Engineer: The binder covers a patch of helices, loops and strand residues on LagD, the lactococcin-G-processing and transport ATP-binding protein from Bacteroidales, possibly just one domain of it. The binder is an antibody Fv, numbered sequentially along each chain.

Target: MSFFPHYLQLDSMDCGPSCLRMIAKYYGRSYALQTLRDLSFITREGVSMLGISDAAESIGIHTQGVRITLEQLVNDILLPCILHYNQNHFVVFYKIKGKSSRVQKLLGKANSDSHFSTLNFQFFIADPAGQKYVMDLQLSTIRQVLKMF

Starting Fv: VH: QVQLVQSGAEVKETGESLNISCKVSGNSFTKLWISWVRQMPGNGLEWMGRIMLKYGIANYRPSFQGHVTISADKSTSTAYLQWRSLKASDTAMYYCARQTYIAVSPPNGGRVLDIWGQGTMVTVSS VL: EIVMTQSPLTLPVTPGAPASISCRSSQSLLWFYNENLLDWYLQKPGQSPQLLIYLASIRFSGVPDRFSGSGSGTDFTLKISRVEAEDVGVYYCMQFTPPADFGQGTRLEIK

A model of the two together, with the target as the first chain:
């Protein structure tokens, strides 16, 4: 699992279906982008989260739409998942690493990690509009997330 | 303009097979979901499953999976509901309904059953 | 699967009077931006069901404005401000997060 599939969107409206395409491939299933566009009922303005959810369910991937903090995401969520980004853009979170776990290991068992709640996590993102990248995100940020099972 | 036209009423005996149909009339568009809904005599509505005509992808309510088969013929824009072996408890009215998405505000939208077929009455005697 | 419970099951109404039908879900139907995935259908005698209200409160095209929907989470209400003879039938609430689940129905009757 050191590799996560990446598909570029063809048009700006395709980010939702492209995210689902990457997740389906991660689970070992290949779908053409047009199939996923059709299943999600894409419009010229893009897709809805309900449309993406319905498409996922139709191909056997269970979903749950939640509005959560990134702290809750770190604690509760199976990855990969789909994140709604600003201006109706969708990306895939496929891996999360916490900087505090390495600091705790280096500092030994004698220290309490009082900084854990304030530390940033590294979020590994597959963005259909660009490349895979890593972001440091604040844990208090509220995001709309489509959980995938 | 768009209508769902179902096959006619059926009178059958237990153990017989049956295939009832739902044809999309008024255009040949196949990028749509068709749901099947059962209404047993004197009872309410019960969603059975659905199919996406273009790709033949079907989803079932778990209680109906294995009891019926939902299929499609995209060349005729027709969905089917099939039994291999009917039971008396299959006596019911069966509706098909088109699923439509209504955009509200991206990323949000509504999903509804906006057009319904006329129904197919199936009577199964023992 | 989500259990959808309607009350009353039978609702006799004098013509011109208001009517109110309740629907309760076993789980919250609230989605993302405070959207409630709850729809209302009417089945008139001898007819197929027809859509009345979607997303808890939005009237479908051609539905008279005497029909209104409200509620959030697990508790929802359909109201008819002045019942007319043509409103007779069975009203169903429905949630559609596959699978779809209907309430057991409320029969509206004119007395």
């Amino acid at each position: 699992m050191s590799f996560f599939p990446h598909y570029l969107q063809l048009d700006s409206m395709d980010c939702g279906p492209s995210c689902l395409r990457m997740i389906a491939k991660y689970y070992g299933r290949s779908y053409a982008l047009q199939t996923l566009r059709d299943l999600s009922f894409i419009t010229r303005e893009g897709v809805s989260m309900l449309g993406i959810s319905d498409a996922a369910e139709s191909i056997g991937i269970h979903t749950q739409g939640v509005r959560i903090t990134l702290e809750q995401l770190v604690n509760d969520i199976l990855l990969p998942c789909i994140l709604h980004y600003n201006q109706n853009h969708f990306v895939v979170f496929y891996k999360i690493k916490g900087k505090s776990s390495r600091v705790q290991k280096l500092l030994g068992k004698a220290n309490s990690d009082s900084h854990f709640s304030t530390l940033n996590f590294q979020f590994f993102i597959a963005d259909p509009a660009g490349q895979k990248y890593v972001m440091d995100l604040q844990l208090s940020t509220i995001r709309q997330v489509l959980k995938m099972f | 303009q768009v209508q769902l036209v179902q096959s006619g009423a059926e009178v059958k005996e237990t153990g017989e097979s049956l295939n009832i149909s739902c044809k999309v009339s008024g255009n040949s568009f196949t990028k749509l979901w068709i749901s099947w809904v059962r209404q047993m005599p004197g009872n309410g509505l019960e969603w059975m499953g659905r199919i996406m005509l273009k790709y033949g992808i079907a989803n079932y309510r778990p209680s109906f999976q294995g009891h019926v088969t939902i299929s499609a013929d995209k060349s005729t824009s027709t969905a089917y509901l099939q039994w291999r072996s009917l039971k008396a408890s299959d006596t019911a009215m069966y509706y098909c309904a088109r699923q439509t998405y209504i955009a509200v505000s991206p990323p949000n939208g509504g999903r509804v059953l906006d057009i319904w077929g006329q129904g197919t009455m199936v009577t199964v005697s023992s | 699967e989500i259990v959808m419970t309607q009350s009353p099951l039978t609702l006799p109404v004098t013509p011109g009077a208001p009517a109110s039908i309740s629907c309760r879900s076993s789980q919250s139907l609230l989605w993302f931006y405070n959207e409630n995935l709850l729809d209302w259908y009417l089945q008139k005698p001898g007819q197929s069901p027809q859509l009345l209200i979607y997303l808890a409160s939005i009237r479908f095209s051609g539905v008279p404005d005497r029909f209104s929907g409200s509620g959030s989470g697990t508790d929802f209400t359909l109201k008819i401000s002045r019942v007319e003879a043509e409103d007779v039938g069975v009203y169903y609430c429905m949630q559609f997060t596959p699978p779809a689940d209907f309430g057991q129905g409320t029969r509206l009757e004119i007395k």

Analyst: All structures and outcomes here come from computation, not measurement. Initially, heavy-chain K31, K54 and Y55 engage target D38, while heavy-chain R50, Q99, Y101 and R111 surround target D54. Light-chain W31, F32 and Y33 cover the region around target M49, L50 and Q144.

Engineer: What does heavy-chain P107E do, in CDR-H3?

Analyst: It is predicted to destabilize the complex. Proline packs against target M49, H84 and F90. Glutamate keeps the backbone hydrogen bond to M49 but packs only against H84, suggesting that a charged side chain suits this largely nonpolar spot poorly.

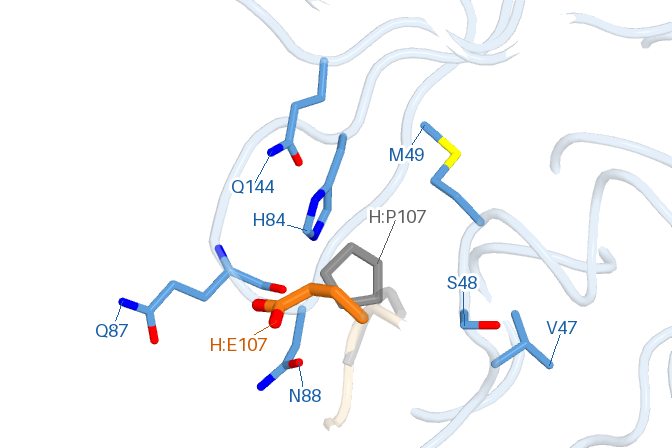
Heavy-chain P107E near target M49 and H84, with the old side chain gray, the new one orange and target residues blue. These views use one predicted model apiece and draw its polar contacts as dashes; the text counts only contacts that most of the models share.

Engineer: And its neighbor, heavy-chain P106I?

Analyst: That is predicted to be neutral, so the starting design remains the incumbent. Proline only grazes target E45 and N88, and isoleucine makes no lasting contact, so little seems at stake in this pose.

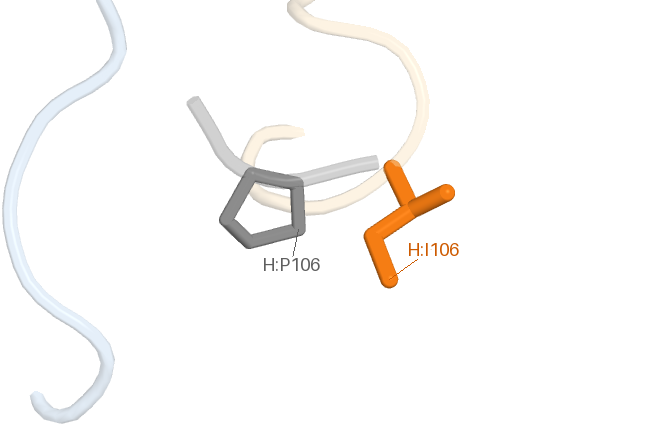
Heavy-chain P106I, with the old binder laid onto the new pose and no target residue close enough to draw.

Engineer: How about heavy-chain Y101H, in the same loop?

Analyst: The modelled interface improves, and this candidate becomes the incumbent. Like tyrosine, histidine packs against target F41 and D54 and hydrogen-bonds to D54. The smaller ring may fit better, but the unchanged contacts don't explain the gain.

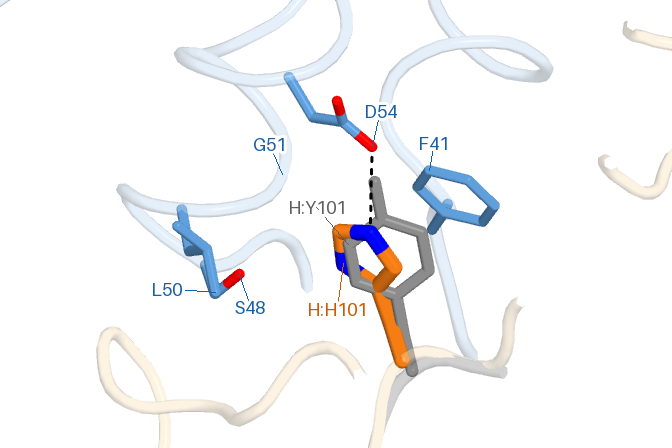
Heavy-chain Y101H with target F41, L50 and D54.

Engineer: What follows from heavy-chain W33V, in CDR-H1?

Analyst: It is predicted to be deleterious. Tryptophan spans target L39, F41 and S58, whereas valine reaches only F41, and heavy-chain K31 loses its salt bridge to target D38. The broad ring probably fills space that valine leaves empty.

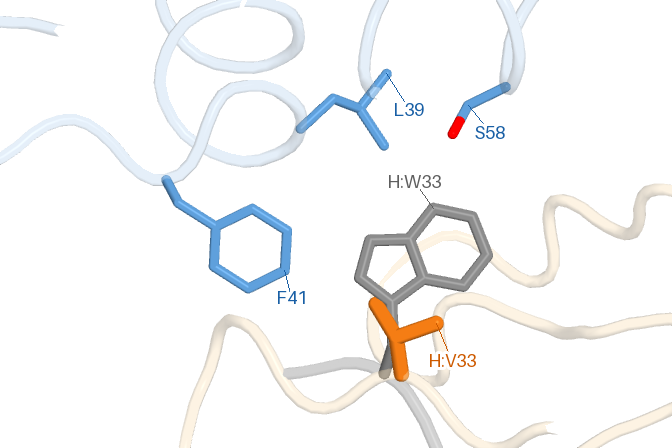
Heavy-chain W33V with target L39, F41 and S58.

Engineer: What about light-chain P98K, in CDR-L3?

Analyst: It is predicted to stabilize the complex greatly and joins the incumbent. Proline hardly reaches target D54 and E57. Lysine packs against E57, forms a salt bridge with it and hydrogen-bonds to the backbone of target T63. A long, positive side chain plausibly suits this acidic edge.

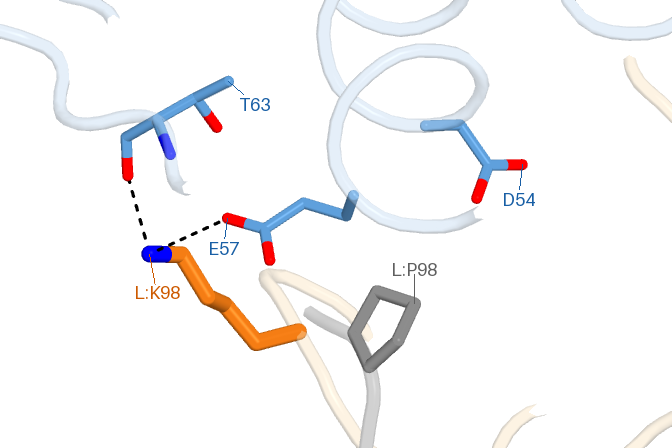
Light-chain P98K with target D54, E57 and T63.

Engineer: How does light-chain L37V fare, in CDR-L1?

Analyst: The modelled interface deteriorates sharply. Leucine rests against target L50, which the shorter valine only brushes, and the salt bridge from light-chain K98 to target E57 disappears. Leucine's reach may help seat the light chain.

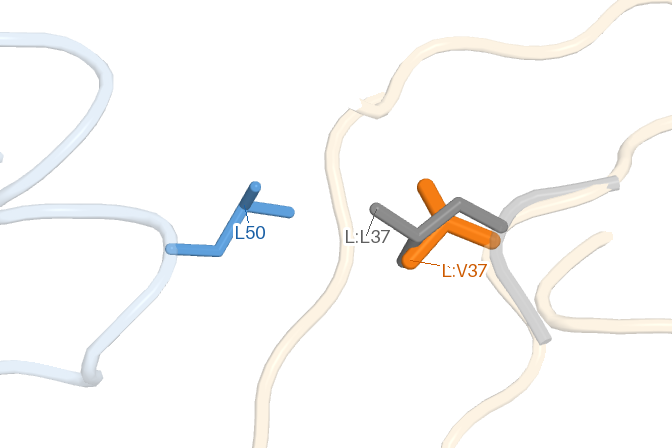
Light-chain L37V with target L50.

Engineer: And heavy-chain G109P, in CDR-H3?

Analyst: It is predicted to be strongly deleterious. Proline packs against target S48 and L50, which glycine scarcely meets, but heavy-chain P107 loses its backbone hydrogen bond to target M49 and its packing on H84. Proline's constrained backbone probably reshapes the loop.

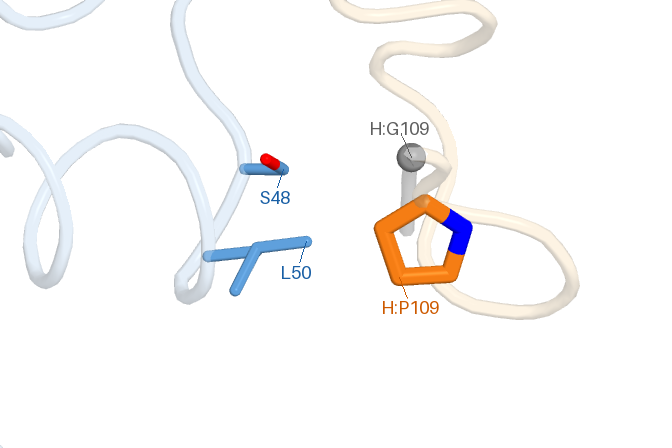
Heavy-chain G109P with target S48 and L50.

Engineer: Suppose heavy-chain L32F and P106V come together?

Analyst: The pair is predicted to destabilize the complex. In CDR-H1, phenylalanine packs against target F41, where leucine makes only glancing contact. The incumbent's P106 now lies against target E45, G46 and V47, and valine misses G46. Neither mutation can be blamed separately.

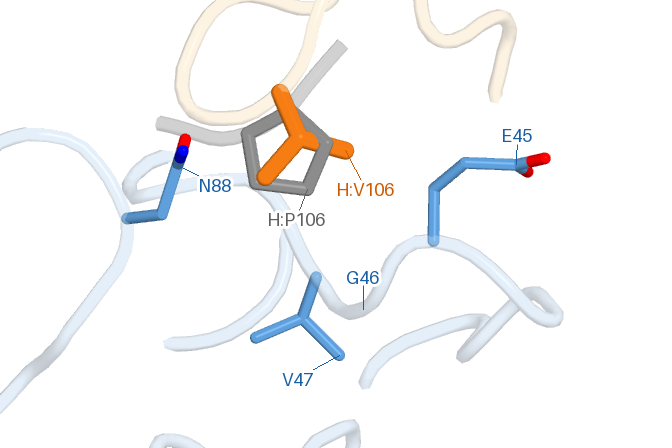
Heavy-chain P106V with target E45, G46 and V47.

Engineer: What does heavy-chain P107E do in this incumbent?

Analyst: The modelled interface deteriorates severely. Glutamate gains a hydrogen bond to target H84 but gives up proline's packing on F90 and the backbone bond to M49. The new polar contact apparently cannot replace that fit.

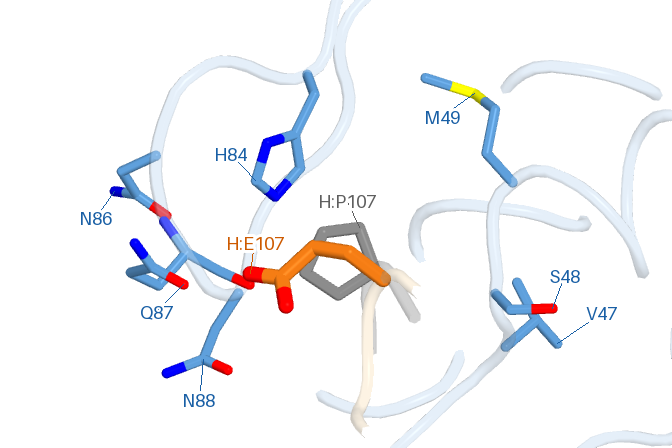
Heavy-chain P107E with target M49, H84 and N88.

Engineer: What about heavy-chain G109S?

Analyst: It is predicted to be deleterious, though less so than proline there. Serine adds a hydrogen bond to target S48, while heavy-chain P106 shifts from target E45 toward N88. Both replacements add a contact yet disturb neighbors, suggesting the loop needs glycine's flexibility or small size.

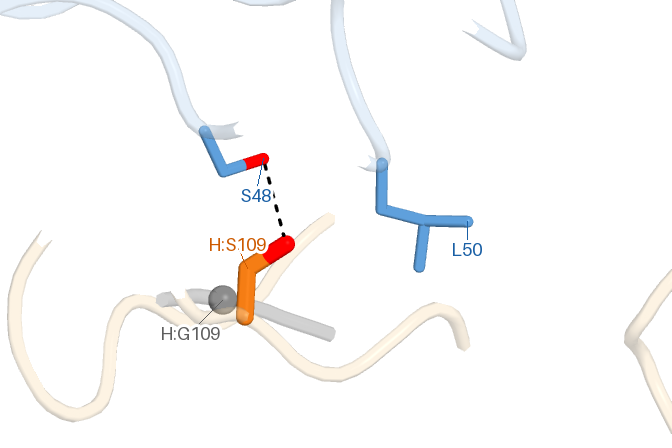
Heavy-chain G109S with target S48 and L50.

Engineer: And heavy-chain P107S with light-chain L37Y?

Analyst: Together they are predicted to destabilize the complex. Serine retains the backbone bond to target M49 but loses the packing on H84 and F90. Tyrosine, though larger than leucine, only skims target L50. Either loss could be responsible.

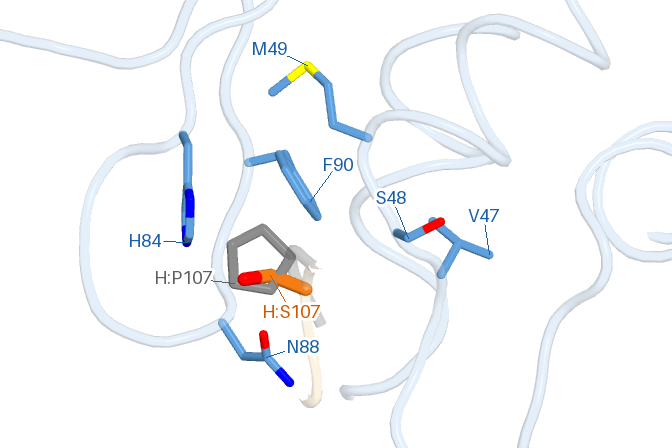
Heavy-chain P107S with target M49, H84 and F90.

Engineer: How do heavy-chain M52F and G110S fare?

Analyst: The combination is predicted to be beneficial, and both enter the incumbent. In CDR-H2, phenylalanine keeps methionine's packing on target D38 and L39 and adds F41. In CDR-H3, serine stays at the fringe of target L50, as glycine does. Light-chain K98 stops packing on target E57. Aromatic contact with F41 is a plausible source of the gain, but no candidate separates the two mutations.

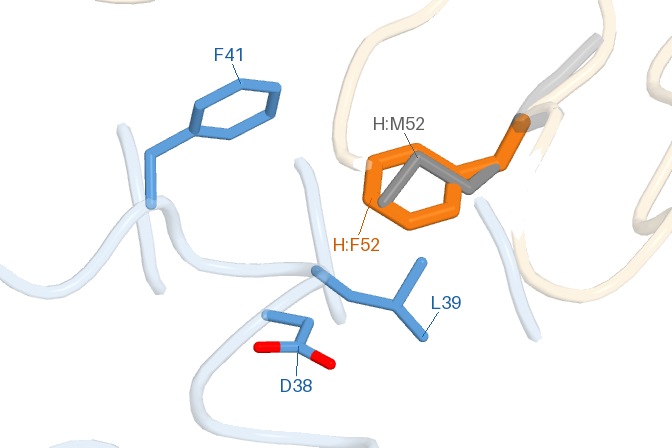
Heavy-chain M52F with target D38, L39 and F41.

Engineer: What happens with heavy-chain F52H and R111I?

Analyst: The modelled interface deteriorates. Histidine keeps only target L39 of phenylalanine's partners. Isoleucine still packs against target L50 and D54 but cannot form arginine's salt bridge, and heavy-chain H101 also lets go of D54. Lost packing and lost charge pairing may both contribute.

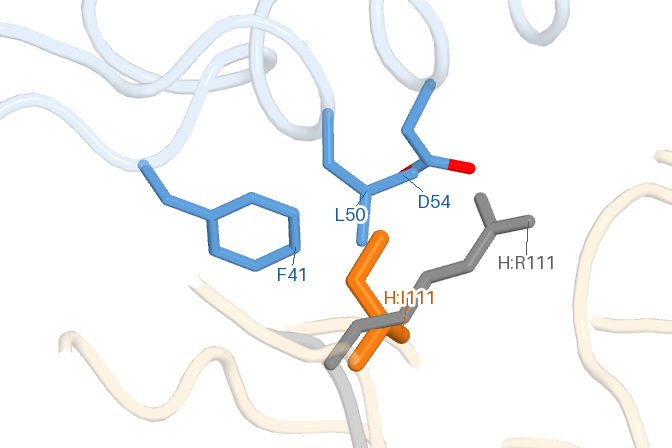
Heavy-chain R111I with target F41, L50 and D54.

Engineer: And heavy-chain P106I combined with P107E?

Analyst: They are predicted to destabilize the complex heavily. Isoleucine trades target E45, G46 and V47 for N88. Glutamate bonds to target M49 and H84 and reaches Q144, but again loses F90. P107E is the likelier cause given its earlier results alone, although P106 now has more contacts to lose than at the start.

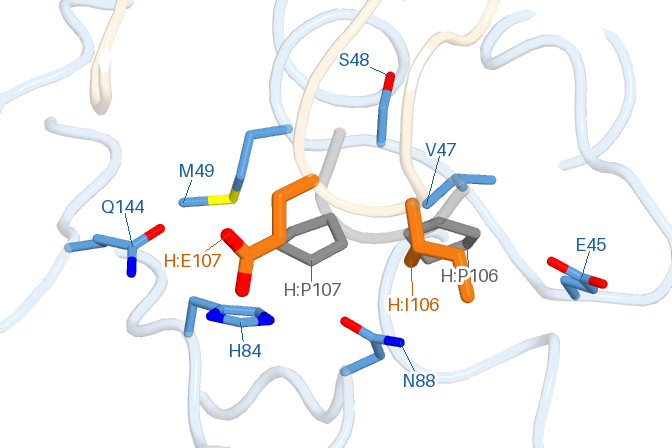
Heavy-chain P106I and P107E with target E45, V47, M49, H84, N88 and Q144.

Engineer: What about heavy-chain P107E with light-chain W31G?

Analyst: This candidate is predicted to be highly deleterious. Glutamate merely brushes target S48 and H84, losing the bond to M49 and the packing on F90. Glycine gives up tryptophan's packing on target M49, L50 and S53. Both chains lose contact around M49, but the share due to W31G is unclear.

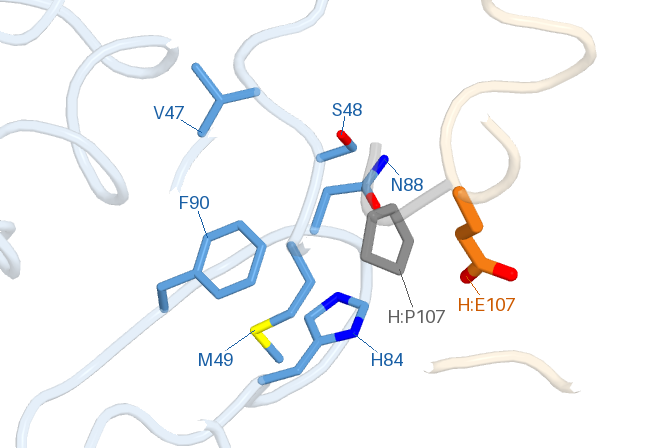
Heavy-chain P107E with target S48, M49, H84 and F90.

Engineer: Which design comes out best overall?

Analyst: The one carrying heavy-chain M52F, Y101H and G110S with light-chain P98K. It is predicted to stabilize the complex far more than the starting design, and its interface is modelled with confidence.

Final Fv: VH: QVQLVQSGAEVKETGESLNISCKVSGNSFTKLWISWVRQMPGNGLEWMGRIFLKYGIANYRPSFQGHVTISADKSTSTAYLQWRSLKASDTAMYYCARQTHIAVSPPNGSRVLDIWGQGTMVTVSS VL: EIVMTQSPLTLPVTPGAPASISCRSSQSLLWFYNENLLDWYLQKPGQSPQLLIYLASIRFSGVPDRFSGSGSGTDFTLKISRVEAEDVGVYYCMQFTKPADFGQGTRLEIK

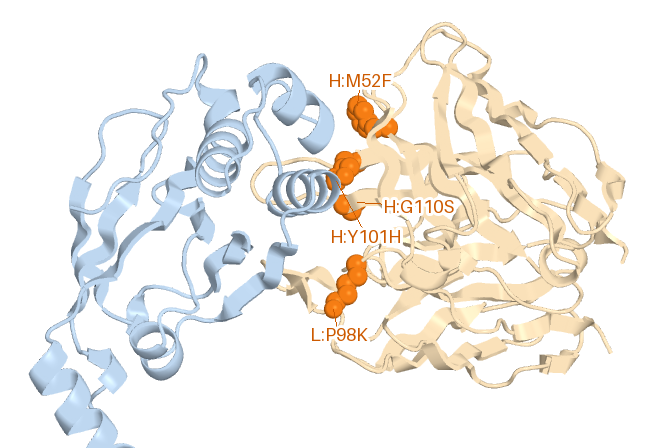
The final complex, with the target pale blue, the binder pale orange and side chains that differ from the start as orange spheres.

Engineer: So what does this target want from a binder?

Analyst: The predictions favor positive charges and hydrogen-bonding groups at its acidic residues: heavy-chain K31, K54 and Y55 at target D38, and heavy-chain R50, Q99, H101 and R111 at target D54. They also favor lysine at light-chain 98, although its contact with target E57 is not a steady feature of the final model.

On the nonpolar surface, they favor broad aromatics, heavy-chain W33 and probably F52, around target F41. Light-chain L37 suits target L50, with light-chain W31 and F32 covering target M49 alongside. In CDR-H3, they favor P107 against target H84 and F90, with its backbone bonded to M49, and glycine at 109.

They disfavor glutamate at heavy-chain 107, shrinking heavy-chain W33 or light-chain L37 to valine, and gaining a contact at heavy-chain 109 at the expense of the surrounding loop's fit.